Target, a DUF4248 domain-containing protein from Prevotella: MSTCQLKKKNINNELNQGLHPGPYGKSELALLYFPNSTPWVANSHLRRWINRIPELRRRLLDTHYQPTQKFFTAPQVKLIVEYLGEP

Starting minibinder: NLPEELFRALSPEDQELYRRKDAEFDATYEEMERTGLAEDEEARQRADGQAALFEQEMIERAEARLAQ

Every structure and outcome here is a computational prediction, and none has been confirmed by experiment.

Does mutating binder arginine 44 to lysine and glutamine 45 to asparagine enhance predicted affinity over the starting design?

Prediction: No, it is greatly diminished. Arg44 grazes target Pro39, and Gln45 rests against target Lys70. The mutant cannot be placed reliably, so contacts do not explain why such conservative changes cost so much. The starting design remains the template, the best design so far, on which each mutant is built.

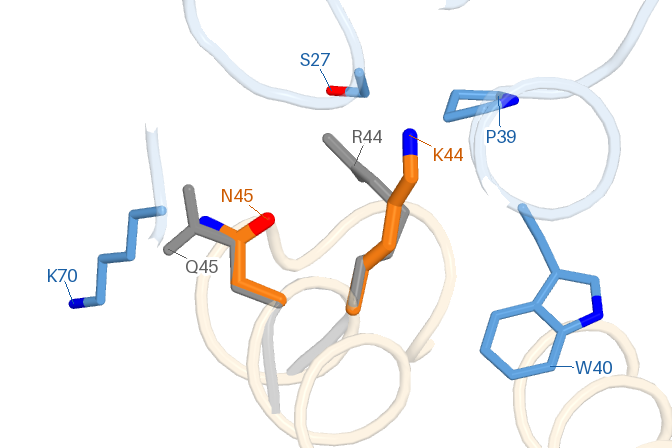
Arginine 44 to lysine and glutamine 45 to asparagine, overlaid on the template pose, with old side chains gray, new ones orange and target Pro39, Trp40 and Lys70 blue. These views use one predicted model apiece and draw its polar contacts as dashes; some don't hold up in repeat predictions, and the text doesn't count them.

Is modelled binding preserved, improved or reduced after changing asparagine 1 to isoleucine and aspartate 48 to threonine?

Prediction: Sharply reduced, with no dependable bound structure. Binder Asp48 forms a salt bridge with target Arg47 and a hydrogen bond with target Asn43, while Asn1 makes only glancing contact. Losing the charge is the likelier cause.

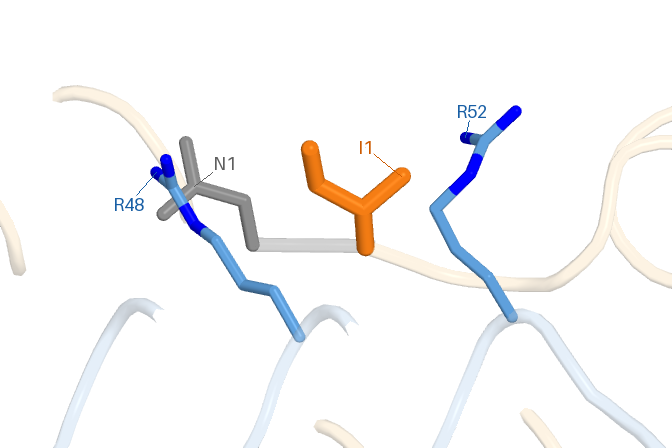
Asparagine 1 to isoleucine, with target Arg48 and Arg52.

Should changing leucine 6 to glutamine and glycine 49 to leucine be expected to improve binding?

Prediction: No, it binds far worse, and its placement is uncertain. Binder Leu6 skims target Arg57, and Gly49 lies by target Pro67 and Thr68. A leucine at 49 may crowd that loop, or polar Gln6 may unsettle the binder's fold.

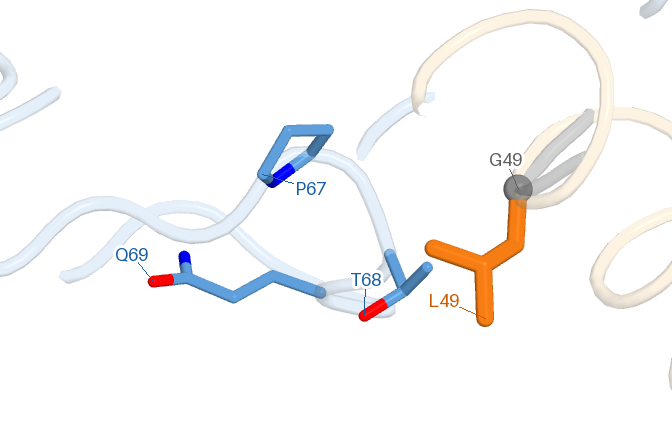
Glycine 49 to leucine, overlaid on the template pose by target Pro67, Thr68 and Gln69.

How does changing both glutamine 45 and alanine 51 to proline compare with the template in computed affinity?

Prediction: It falls far short, with no clear docking position. Gln45 meets target Lys70, and Ala51 brushes target Trp40 and Arg47. Proline lacks a backbone hydrogen-bond donor and probably distorts the binder's third helix, which supplies most of the interface.

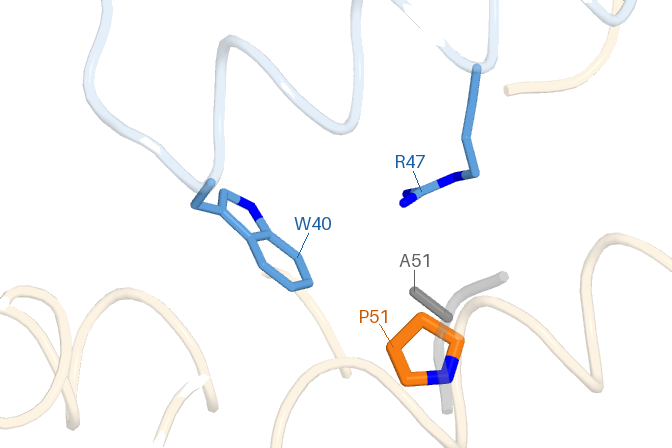
Alanine 51 to proline, overlaid on the template pose by target Trp40 and Arg47.

Would mutating glutamine 56 to leucine and isoleucine 59 to glutamine hurt the binder's modelled grip?

Prediction: Yes, severely, leaving no trustworthy complex. In the template, Gln56 lies against target Pro67, and Ile59 against target Asn51 and Arg57. A flexible, polar glutamine may substitute poorly for the branched hydrocarbon at 59.

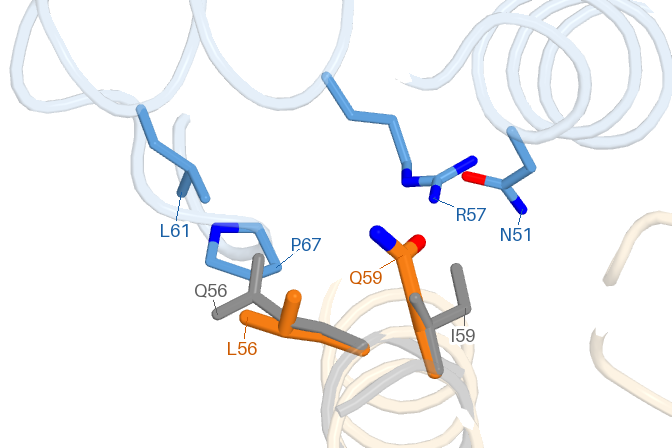
Glutamine 56 to leucine and isoleucine 59 to glutamine, overlaid on the template pose by target Asn51, Arg57 and Pro67.

Does changing leucine 6 to methionine and glutamate 63 to lysine enhance predicted affinity?

Prediction: No, it is much diminished, and the binding mode is unresolved. Binder Glu63 pairs with target Arg57, which Leu6 only grazes. Reversing the charge plausibly turns attraction into repulsion.

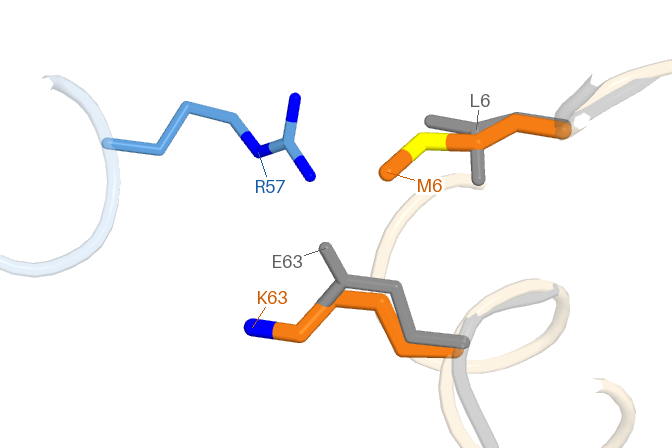
Leucine 6 to methionine and glutamate 63 to lysine, overlaid on the template pose by target Arg57.

Is computed binding preserved, improved or reduced after mutating glutamate 55 to tyrosine and glutamate 63 to serine?

Prediction: Heavily reduced, without a reliable placement. Binder Glu55 bridges to target Arg47 and hydrogen-bonds to target Asn51, while Glu63 bridges to target Arg57. Neither neutral replacement can form a salt bridge, which may explain the drop.

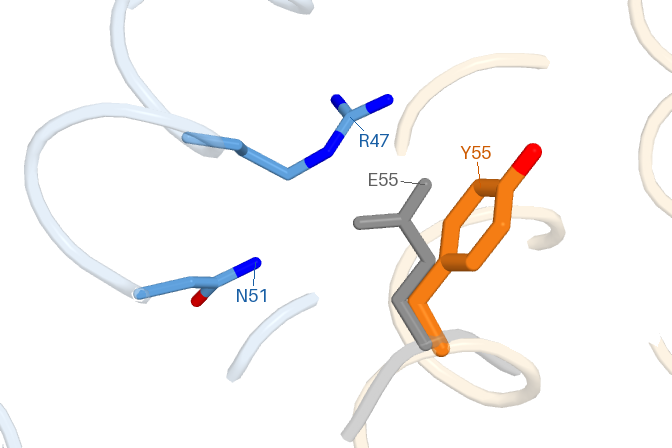
Glutamate 55 to tyrosine, overlaid on the template pose by target Arg47 and Asn51.

Does changing alanine 47 to glutamine and glutamate 63 to leucine make predicted binding better?

Prediction: No, it is far worse, and no convincing complex emerges. Binder Ala47 scarcely reaches target Trp40, and leucine cannot replace Glu63's charge pairing with target Arg57. Three different replacements now suggest that this acid matters, though each comes with another mutation.

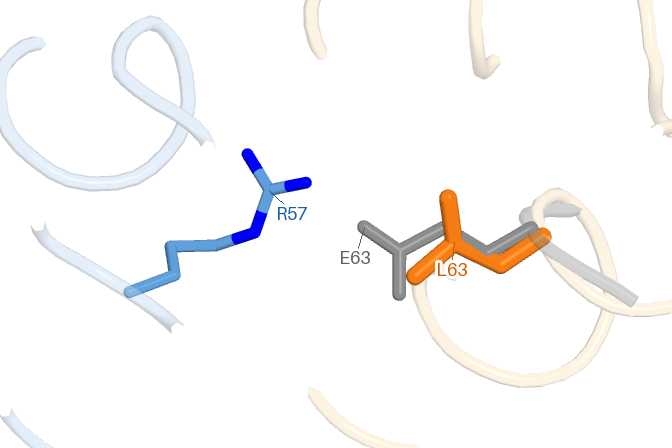
Glutamate 63 to leucine, overlaid on the template pose by target Arg57.

How does mutating asparagine 1 to glutamine and arginine 44 to isoleucine compare with the template in modelled affinity?

Prediction: It outperforms the template and replaces it. Gln1 only brushes target Arg48, and Ile44 skims target Pro39 and Trp40. Elsewhere, binder Tyr29 gains a hydrogen bond to target Thr38, Ala47 settles against Trp40, and Asp48 gains a salt bridge to target Lys26. Hydrogen bonds from binder Asp26 to Trp40 and from Asp48 to target Asn43 disappear. Removing a positive charge may suit this basic surface.

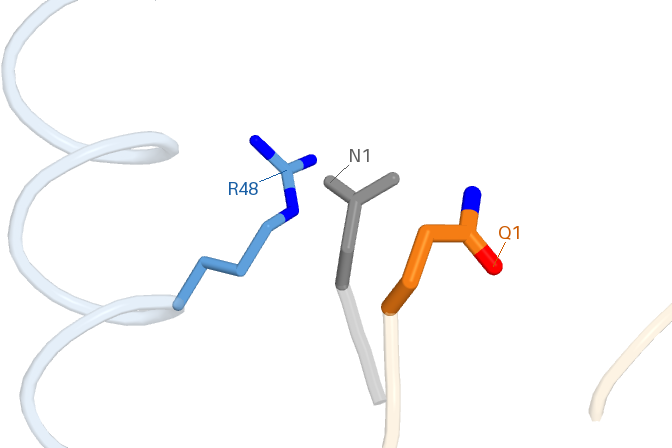
Asparagine 1 to glutamine, with target Arg48.

Would changing glutamine 56 to tyrosine and isoleucine 59 to valine hurt the predicted grip?

Prediction: No, it improves, and this mutant becomes the template. Tyr56 keeps the contact with target Pro67 and reaches target Leu61, nonpolar partners that may suit an aromatic ring. The smaller Val59 stays on target Arg57 but leaves target Asn51, which also loses its hydrogen bond with binder Glu55. Binder Glu60 gains a salt bridge to Arg57.

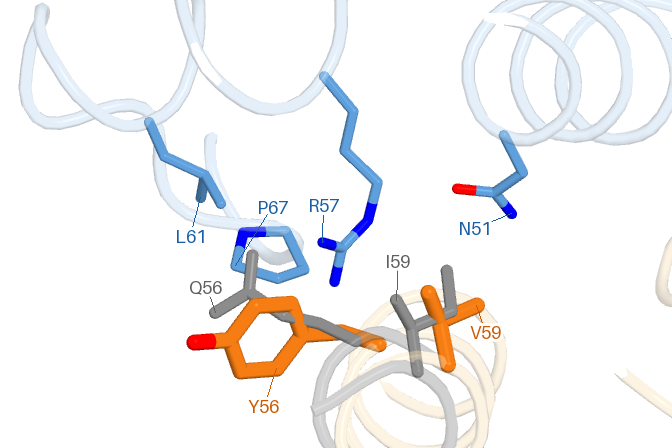
Glutamine 56 to tyrosine and isoleucine 59 to valine, with target Asn51, Arg57, Leu61 and Pro67.

Does mutating tyrosine 29 to isoleucine and isoleucine 44 to leucine enhance computed affinity?

Prediction: No, it is diminished. Ile29, on the second helix, still touches target Trp40 but has no hydroxyl for target Thr38. Binder Leu53 and Tyr56 also lose contact with target Thr68 and Leu61, respectively. Leu44 packs against target Pro39 and Trp40, and binder Ala51 against Trp40, apparently without compensating.

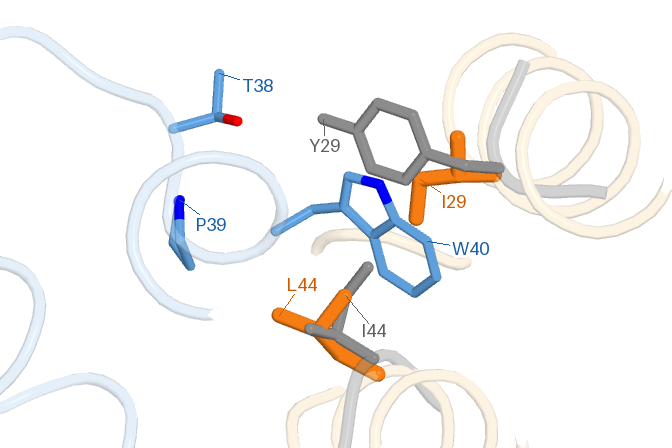
Tyrosine 29 to isoleucine and isoleucine 44 to leucine, with target Thr38, Pro39 and Trp40.

Is modelled binding preserved, improved or reduced after changing isoleucine 44 to glutamate and alanine 47 to leucine?

Prediction: Preserved, so the template stays. Glu44 remains peripheral, like Ile44. Leu47 turns a light touch on target Trp40 into packing, binder Ala51 joins it, and binder Asp26 regains its hydrogen bond there. These added contacts bring no clear net gain.

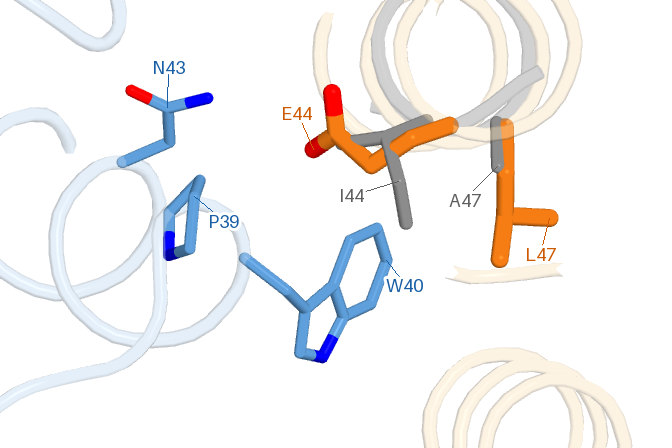
Isoleucine 44 to glutamate and alanine 47 to leucine, with target Pro39, Trp40 and Asn43.

Does changing glutamine 1 to asparagine and alanine 47 to leucine strengthen predicted binding?

Prediction: No, it stays about the same, and the template is kept. Asn1 rests against target Arg48, where the current template's Gln1 makes a backbone hydrogen bond. Binder Leu47 and Ala51 again close in on target Trp40. The effects may be small or may cancel.

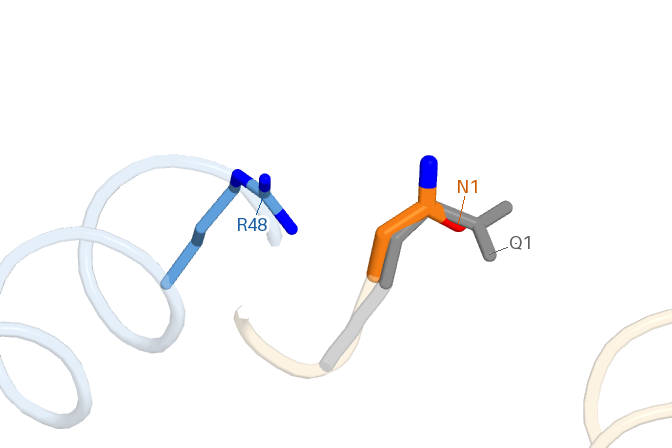
Glutamine 1 to asparagine, with target Arg48.

How does mutating both leucine 53 and valine 59 to isoleucine compare with the template in expected affinity?

Prediction: It falls short. Ile53 retains the contact with target Thr68, but Ile59 leans on target Asn51 instead of Arg57, and binder Glu60 loses its salt bridge. The smaller valine may leave room for that pairing with Arg57.

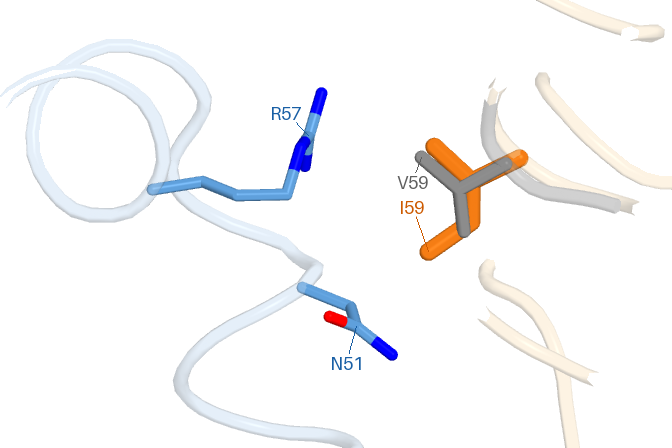
Valine 59 to isoleucine, with target Asn51 and Arg57.

Would changing both glycine 49 and leucine 53 to alanine hurt the computed grip?

Prediction: No, it should hold steady, leaving the template unchanged. Ala49 gains packing against target Thr68 while Ala53 largely gives it up, possibly an even trade.

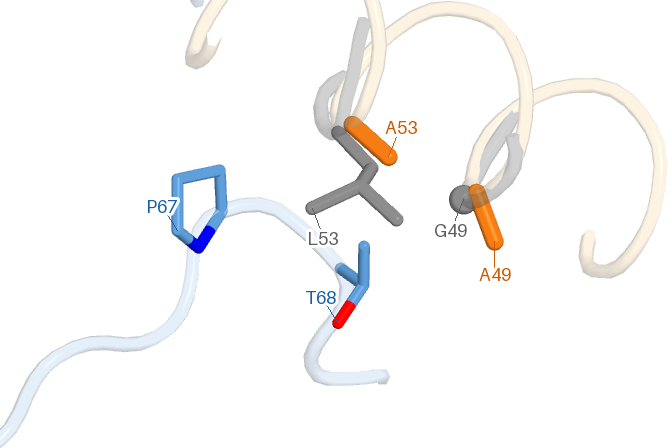
Glycine 49 and leucine 53 to alanine, with target Pro67 and Thr68.

Does mutating glutamate 33 to lysine and alanine 47 to leucine enhance predicted affinity?

Prediction: Yes, it is enhanced, and both mutations are kept. Binder Leu47 and Ala51 pack against target Trp40, while Tyr56 leaves target Leu61. Position 33, on the second helix, has no stable target contact before or after. Since Leu47 brings no net gain in its other pairings, contacts alone do not explain this result.

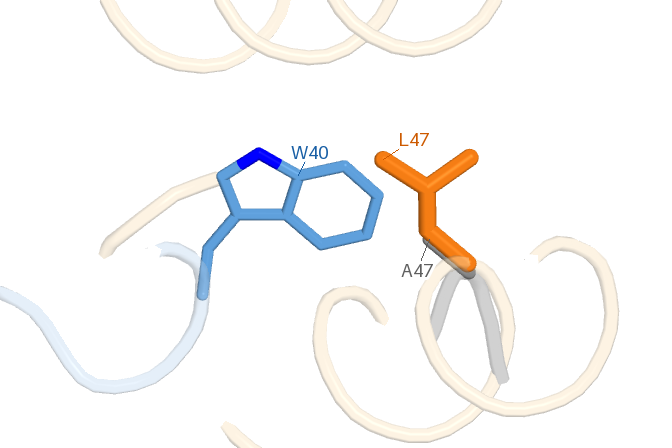
Alanine 47 to leucine, with target Trp40.

This mutant is the best design overall, predicted to bind far better than the start: QLPEELFRALSPEDQELYRRKDAEFDATYEEMKRTGLAEDEEAIQRLDGQAALFEYEMVERAEARLAQ

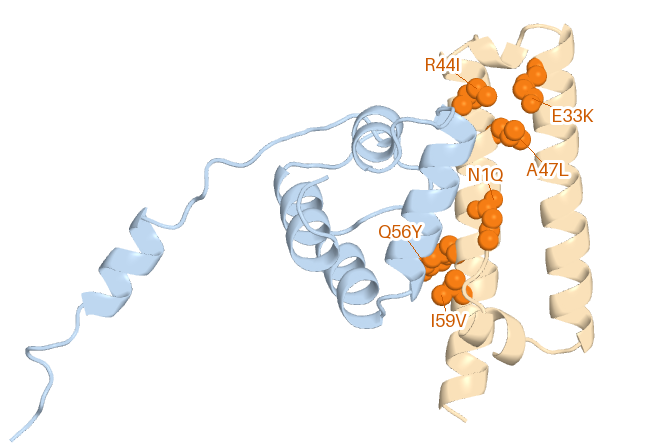
The final complex, with the target pale blue, the binder pale orange and side chains that differ from the start as orange spheres.

The predictions favor an intact third helix presenting acids to the target's basic residues: binder Asp48 to target Lys26 and Arg47, Glu55 to Arg47, and Glu60 and Glu63 to Arg57. Around target Trp40 they favor the aromatic and aliphatic side chains of binder Phe25, Tyr29, Leu47 and Ala51, with the tyrosine hydroxyl reaching target Thr38. Binder Ala52, Leu53 and Tyr56 cover the target's Pro67 and Thr68 loop, with compact Val59 nearby. Binder Pro3 rests on target Asn51 and Arg52, and Gln45 on target Lys70.

The predictions disfavor removing the acids at binder positions 48, 55 and 63, putting proline in the third helix, adding a bulky residue at 49 and losing Tyr29. Because every mutant carries two mutations, these preferences for single positions remain inferences.